# Side chains at the interface: a minibinder for very short patch repair endonuclease

The target, very short patch repair endonuclease from Pseudomonadota: MADIVDRKTRSRMMSGIKSKNTRPELVLRQALHAQGCRYRLHSRKLHGKPDLILPKYHAVIFVHGCFWHHHKDCRYATIPATRTEFWLKKFEANTVRDTTVNSTLLEAGWRVAIIWECTLRKSENITITVSLLTEWLRSSSATLEIGISESKVNAKNNLFK

The starting design, a 63-residue minibinder: MDYKKILREYVASGMTFYQGRDKLLELLIEKYKEKLPSDDEQFEFLEYVIMELYDVLLEMDAQ

Modelled complex:
């Protein structure tokens, strides 16, 4: 009785969340398109369901939400002061899942890039992020991680130390 | 529901962005825990709300 109404309400709430066209992801897609990079969206066949797939480069891209994936030292990824144990448990589980997904894709021969959403909010950072990503696509490096450190966009090529 | 408007009201009342965010997250967890019974659904909803709230943080930075 009340559950039927709650299920319809829940479905409407969840439909917007399940969209793969988040604002940061769209920003990155538009910038790659402007650079002439061909990509495919949302492969259900690949482990971890990467946001972008670039078969020409044998590469996949994850656009990570900084809070959800607990981006270290990021202003967007602080731990809430309430229900702290709940949040820490969730962040630990997500970190383990992210590591497993990335390792599995690398073992399958894919190149893996992680783009943190904090790099996709201001236009100057977007420009730098896209330049670093396209440079990496043309390289032979297996991994890339782009985030902000000391208020500047940085790239790392050692994702799984 | 307009989560950004609620957060802006919290900040206008003297809270930091993080204090207001945490208050809103607690309210949403209590309000929707029975409507989103799985932990994964609840967490996905809260992440969506948090992504929307960061617009307020950027507005505060621009002031």
């Amino acid at each position: 009785m009340a559950d039927i109404v709650d299920r319809k309400t829940r479905s409407r709430m969840m439909s917007g969340i399940k969209s793969k066209n988040t604002r940061p992801e769209l920003v990155l897609r538009q910038a790659l398109h402007a650079q002439g990079c061909r990509y495919r969206l949302h492969s259900r066949k690949l482990h971890g369901k990467p946001d972008l797939i670039l078969p020409k480069y044998h590469a996949v891209i994850f656009v990570h939400g900084c809070f959800w994936h607990h981006h270290k030292d990021c202003r967007y990824a602080t731990i809430p002061a309430t229900r702290t144990e709940f949040w820490l448990k969730k962040f630990e589980a997500n970190t383990v899942r992210d590591t497993t997904v990335n390792s599995t894709l690398l073992e399958a021969g894919w190149r893996v890039a992680i783009i943190w959403e904090c790099t996709l909010r201001k236009s100057e950072n977007i420009t730098i992020t896209v330049s670093l990503l396209t440079e990496w696509l043309r390289s032979s490096s297996a991994t890339l991680e782009i985030g902000i450190s000391e208020s500047k966009v940085n790239a790392k090529n050692n994702l799984f130390k | 529901m307009d989560y950004k408007k609620i957060l802006r009201e919290y900040v206008a009342s003297g809270m930091t962005f993080y204090q207001g965010r945490d208050k809103l997250l607690e309210l949403l967890i209590e309000k929707y825990k029975e409507k989103l019974p799985s932990d994964d659904e609840q967490f996905e909803f809260l992440e969506y709300v948090i992504m929307e709230l960061y617009d307020v943080l950027l507005e505060m930075d621009a002031q």

The site on the target combines aromatic residues (Phe67, Trp68, Tyr76, Trp87), a nonpolar stretch (Met13, Met14, Ile17) and scattered arginines. The binder meets it mainly with helices 2 and 3. Every structure and outcome here is computed rather than measured, with effects on binding judged from predicted complexes. Each variant is built from the incumbent, the best design so far, and compared with it.

## The target-facing side of helix 3

Problem: What happens when P37Q, in the binder's loop, accompanies F45S and E47I in helix 3?

Solution: The variant is far less likely to bind, by the model, and the start remains the incumbent. Binder Phe45 originally rests against target Met13 and Ile17, Glu47 lies against target Trp68, and Pro37 only grazes target Arg10. The variant cannot be placed reliably, so its contacts are unknown. Removing the phenyl ring from a nonpolar patch is a plausible cause, but no swap is isolated.

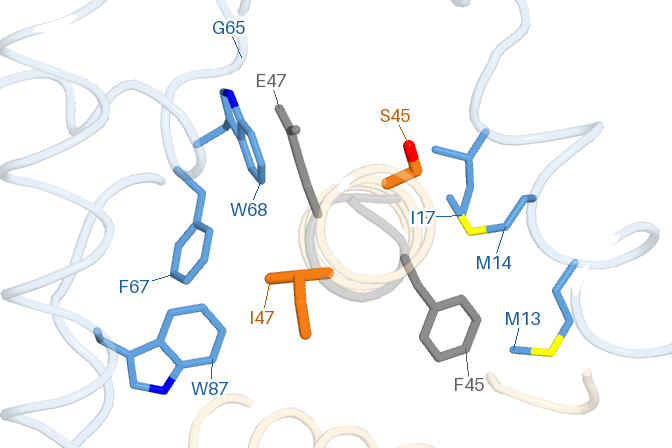
F45S and E47I, laid onto the earlier pose near target Met13, Ile17 and Trp68, with old side chains gray, new ones orange and target residues blue. In every panel, a dashed line is a polar contact in that particular model; the discussion ignores those that don't recur across predictions.

Problem: How does D55G, farther along helix 3, fare?

Solution: It is predicted to be neutral and is not kept. Binder Asp55 forms a salt bridge with target Arg23, whereas glycine makes no lasting contact. That bridge seems to contribute little, perhaps because water solvates both charges nearly as well.

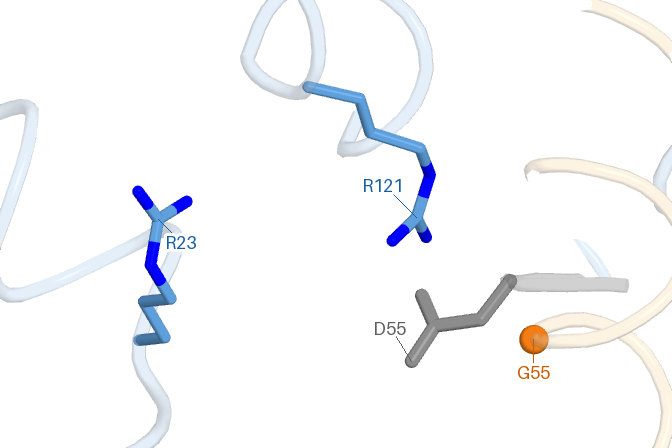
D55G beside target Arg23 and Arg121.

## Helix 2 and the far half of helix 3

Problem: What follows from pairing I29H in helix 2 with I50V in helix 3?

Solution: The modelled interaction gets much stronger, and this variant becomes the incumbent. Binder His29 lies against target Arg83 as isoleucine did, and adds a hydrogen bond to it. The smaller Val50 still touches target Phe67. Elsewhere, binder Asp39 reaches target Phe86, and binder Glu41 pairs with target Arg10. The new hydrogen bond is an attractive explanation, although the two swaps cannot be credited separately.

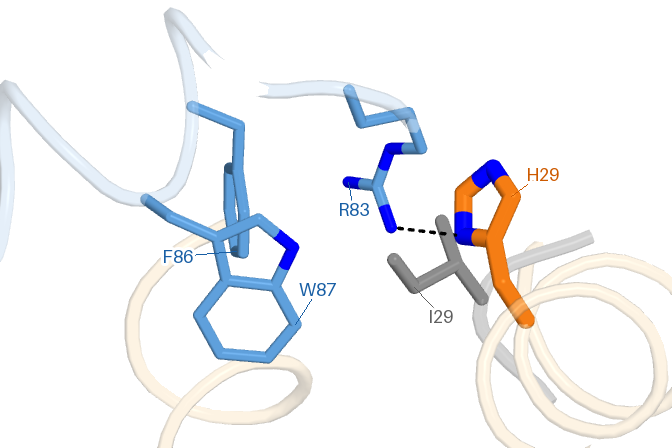
I29H among target Arg83, Phe86 and Trp87.

Problem: L58D puts a charge near the end of helix 3. Which way does the prediction move?

Solution: The modelled interface improves, so the swap is carried forward. Binder Leu58 simply leans on target Arg121, while aspartate forms a salt bridge with it and a hydrogen bond with target Tyr76. A carboxylate appears to suit this basic corner. Distant contacts shift too: binder Glu26 gains a bridge to target Arg83, and binder Glu41 loses its bridge to target Arg10.

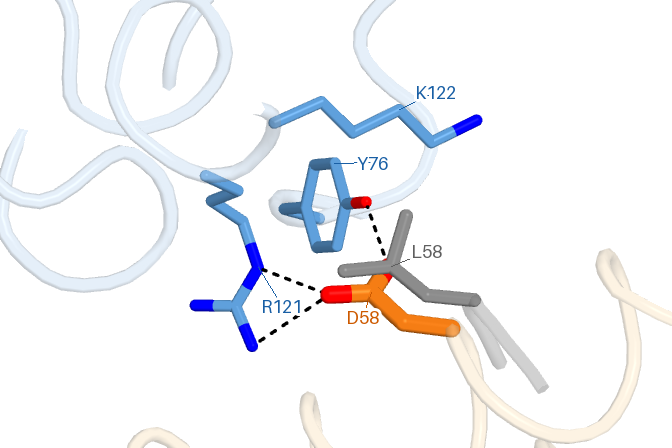
L58D with target Tyr76, Arg121 and Lys122.

Problem: What does K35I do at the end of helix 2?

Solution: The modelled interaction hardly changes, and the incumbent stays. Binder Lys35 touches target Asp6; isoleucine keeps that contact and adds target Thr9. Gains and losses elsewhere may cancel, since binder Glu41 recovers its bridge to target Arg10 while binder Glu26 and Glu30 lose theirs to target Arg83.

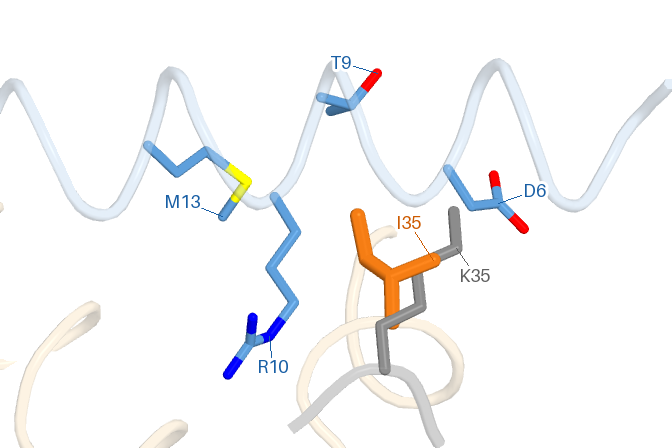
K35I near target Asp6, Thr9, Arg10 and Met13.

## The aromatic patch and its borders

Problem: Helix 3 takes E44T, V50E and Y54F together. What is the result?

Solution: The modelled interface deteriorates sharply, and all three are dropped. Binder Glu44 lies against target Ile17 and Trp68, but threonine only brushes target Met14 and Ile17. Binder Glu50 still meets target Phe67, now bringing a charge to a nonpolar ring. Binder Phe54 stays against target Tyr76 but loses tyrosine's hydrogen bond to that residue's backbone, along with its contact with target Phe67. Any of these changes could contribute.

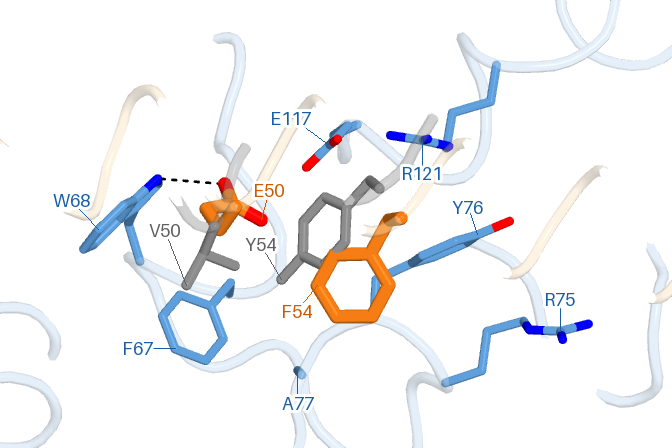
Y54F and V50E around target Phe67, Trp68, Tyr76 and Arg121.

Problem: How about R21Q in helix 2 with Y54I in helix 3?

Solution: The pair is predicted to be strongly deleterious and is discarded. In the incumbent, Arg21 hydrogen-bonds to target Thr78, while Tyr54 nestles against target Phe67, Tyr76 and Arg121. The model finds no dependable placement for the variant. Isoleucine cannot make tyrosine's side-chain hydrogen bond, and glutamine lacks arginine's charge and reach, so either swap may be responsible.

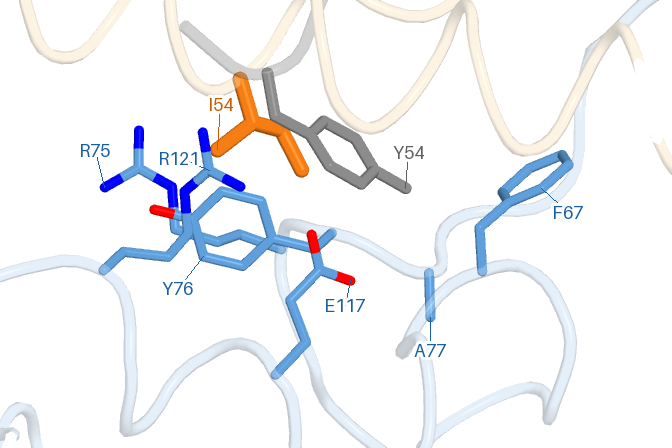
Y54I, laid onto the earlier pose, near target Phe67, Tyr76 and Arg121.

Problem: K35R and D39Y flank the binder's loop. What is their joint effect?

Solution: The modelled interaction gets weaker, leaving the incumbent in place. Binder residue 35 trades target Asp6 for Met13. Binder Asp39 touches target Phe86, but tyrosine finds no stable partner, so an aromatic neighbour does not guarantee ring stacking. Binder His29 also loses target Phe86, and uncovering that ring may be part of the cost.

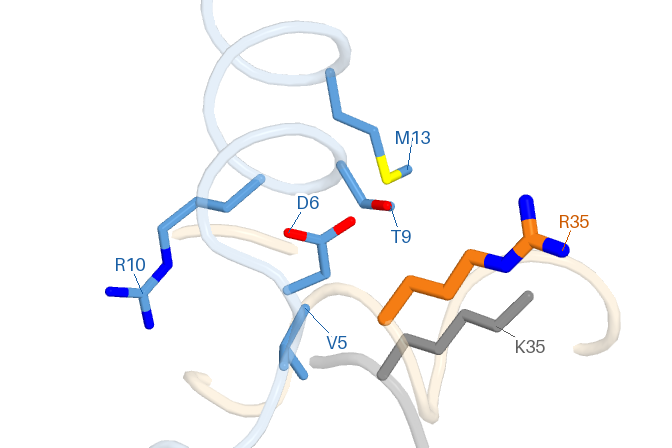
K35R beside target Asp6, Thr9, Arg10 and Met13.

Problem: What comes of E47A, in the middle of helix 3?

Solution: This swap is predicted to be beneficial and joins the incumbent. Binder residue 47 touches target Phe67 and Trp68 both before and after. Alanine probably fits against these rings without the cost of stripping water from a carboxylate. Elsewhere, binder Arg21 gains a hydrogen bond to the backbone of target Thr78, while binder Glu26 loses its bridge to target Arg83.

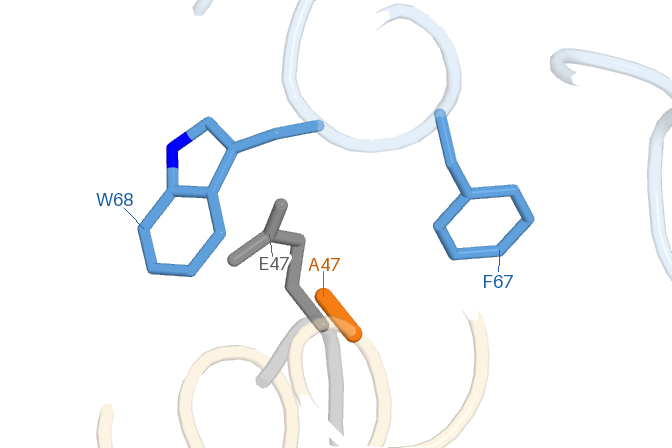
E47A against target Phe67 and Trp68.

Problem: Where do F43L and L57E, toward opposite ends of helix 3, leave the design?

Solution: By the model it is much less likely to bind, and neither swap is kept. Binder Phe43 sits among target Trp68, Trp87, Lys90 and Phe91; leucine loses Phe91 and picks up target Phe86. Binder Leu57 lies along target Arg75 and Tyr76, and glutamate exchanges that packing for a salt bridge to Arg75. Binder Tyr18 also loses its hydrogen bond to that arginine's backbone. The new bridge apparently cannot offset poorer packing at one or both positions.

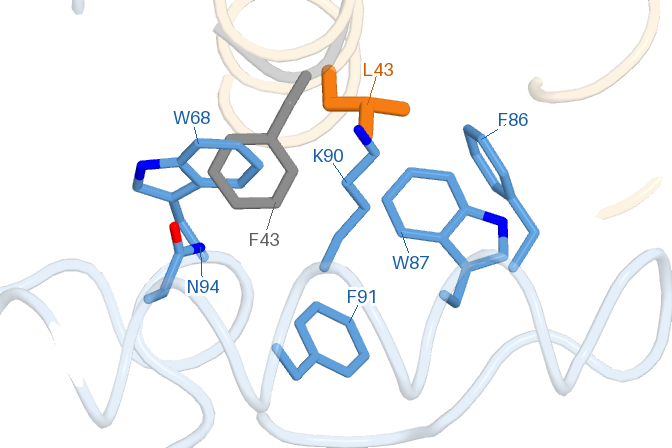
F43L among target Trp68, Phe86, Trp87, Lys90 and Phe91.

## Along the target's loops

Problem: What does the model make of Y48S in helix 3?

Solution: It is predicted to be harmless, with no clear gain, so the incumbent is unchanged. Binder Ser48 touches target Ile17 just as tyrosine does, and binder Tyr3 picks up contacts with target Met13 and Gly16. The ring at position 48 looks dispensable.

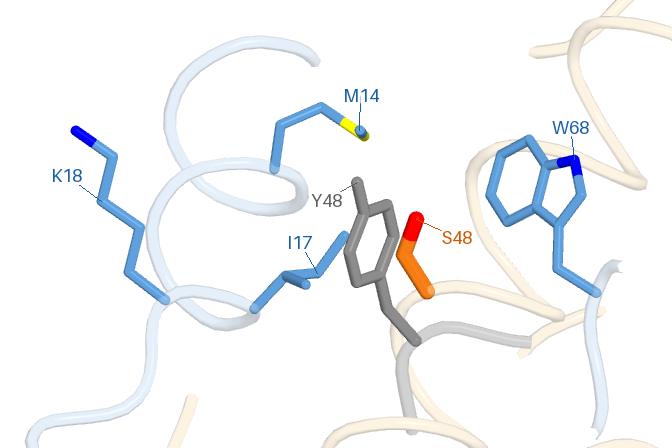
Y48S near target Met14, Ile17, Lys18 and Trp68.

Problem: Helix 2 receives R21N, D22E and H29Q. How does the complex respond?

Solution: The modelled interaction becomes far weaker, and the variant is set aside. In the incumbent, Arg21 hydrogen-bonds to target Thr78, Asp22 touches target Pro80 and bonds to the backbone of target Ala81, and His29 holds target Arg83. None of the replacements keeps a consistent contact, and the binder shifts on the target. Together, the original residues probably help position helix 2, since hydrogen bonds depend on length and direction as well as polarity.

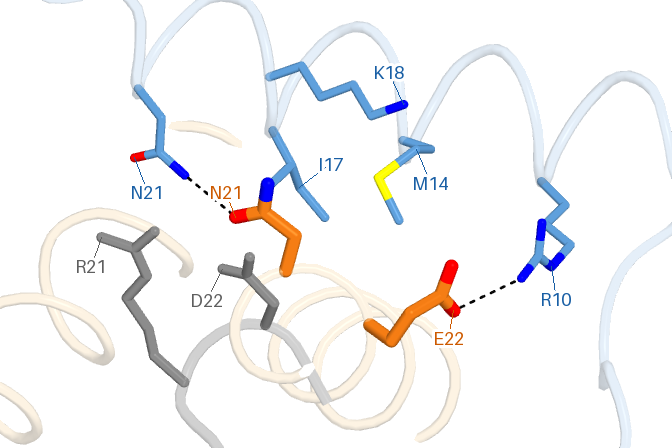
R21N and D22E, with the old binder laid onto the new pose, near target Arg10, Met14, Ile17 and Lys18.

Problem: What if L36A in the loop is combined with Y48S and Y54N in helix 3?

Solution: The combination is predicted to be helpful and becomes the incumbent. Binder Leu36 rests on target Arg10 and Met13, whereas alanine only skims Arg10. Binder Ser48 keeps target Ile17 and now hydrogen-bonds to the backbone of target Lys18. Binder Asn54 gives up target Phe67 and the bond to target Tyr76's backbone, but still touches Tyr76 and gains a hydrogen bond to target Glu117. Binder Met51 also settles against target Thr22 and Pro24. Because Y48S alone is neutral, the gain presumably needs at least one of its companions.

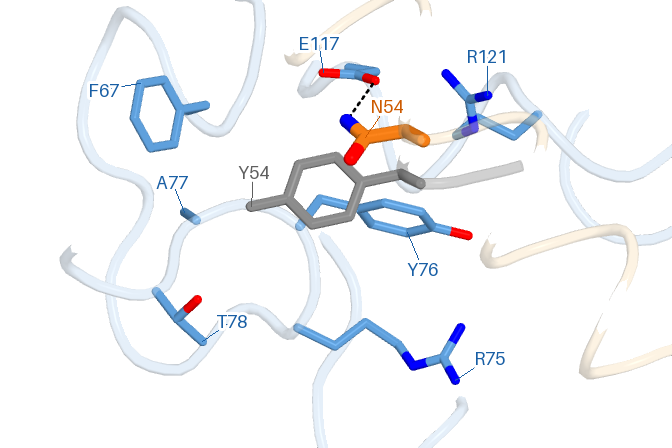
Y54N with target Phe67, Tyr76, Glu117 and Arg121.

## Around target Phe86 and Trp87

Problem: How do R21Q in helix 2 and L46W in helix 3 fare together?

Solution: They are predicted to be very harmful, and the incumbent stands. The direct contacts do not explain this: binder Gln21 still hydrogen-bonds to target Thr78, and Trp46, like leucine, meets target Trp87. However, binder Asp22, Leu25 and Glu26 lose contacts with target Pro80, Trp87 and Thr82, respectively. The bulky indole may displace helix 2, or losing arginine may loosen it.

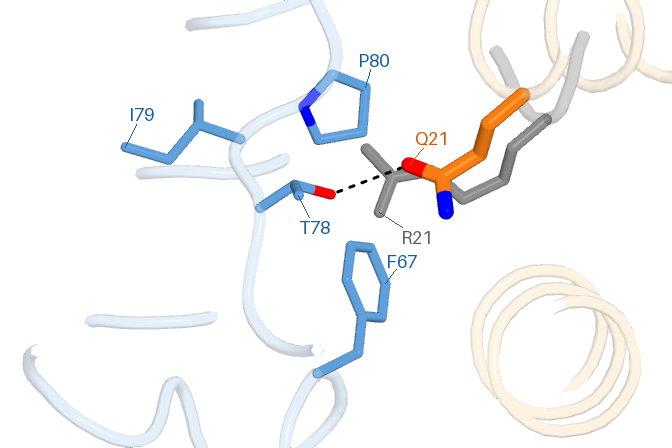
R21Q beside target Phe67, Thr78, Ile79 and Pro80.

Problem: D39N removes a charge at the start of helix 3. What changes?

Solution: The modelled interface holds about level, and the swap is not adopted. Binder residue 39 touches target Phe86 as either acid or amide, suggesting that its shape matters more than its charge.

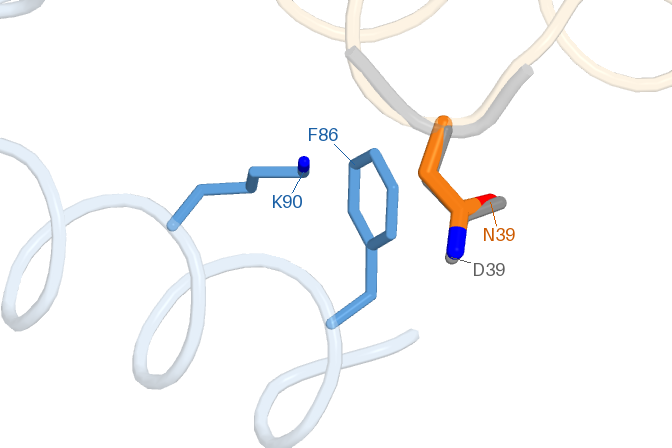
D39N near target Phe86 and Lys90.

Problem: What is the effect of L46M in helix 3?

Solution: The variant is about as likely to bind, by the model, so leucine stays. Both side chains rest on target Trp87. Flexible, nonpolar methionine seems to do the same job in a similar volume.

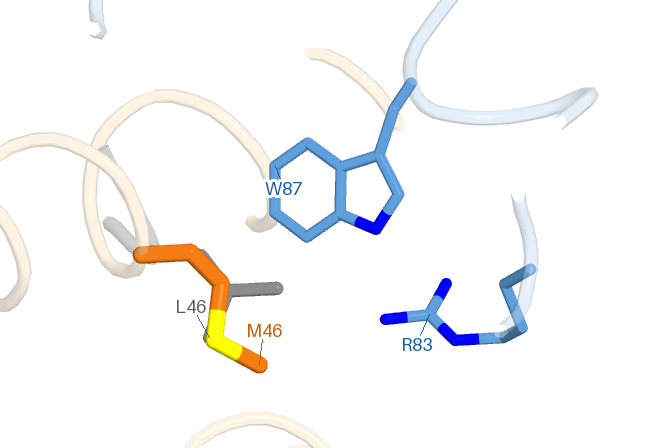
L46M beside target Arg83 and Trp87.

## The whole interface

The best design overall is the incumbent carrying I29H, L36A, E47A, Y48S, I50V, Y54N and L58D. Its interface is confidently modelled, and its predicted interaction is far stronger than that of the start.

Its sequence: MDYKKILREYVASGMTFYQGRDKLLELLHEKYKEKAPSDDEQFEFLASVVMELNDVLDEMDAQ

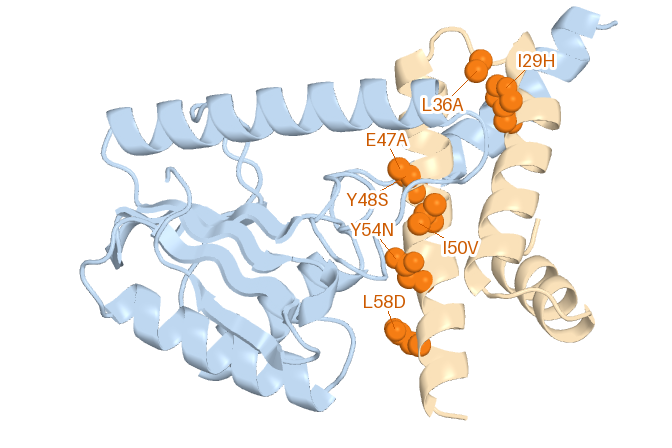
The final complex, with the target pale blue, the binder pale orange and side chains that differ from the start as orange spheres.

What does this target want? The predictions favor nonpolar side chains against its aromatic patch: small ones at binder positions 47 and 50, leucine or methionine at 46, and probably phenylalanine at 43. Binder Phe45 and Leu57 extend that packing and look worth keeping, though they are changed only in combinations.

Around this centre, the predictions favor well-placed polar groups. The clearest case is binder Asp58, beside target Tyr76 and Arg121. Grouped swaps also support Arg21, Asp22 and His29 along binder helix 2, and a hydrogen-bonding side chain, asparagine or tyrosine, at 54. Binder positions 48 and 55 tolerate much smaller residues.

The predictions discourage carboxylates against target Phe67, and, less certainly, bulky rings at binder positions 39 and 46 or replacement of binder Arg21. They also caution against valuing a salt bridge for its own sake: the one at binder position 58 accompanies a gain, the original one at 55 is dispensable, and the one at 57 does not rescue its variant.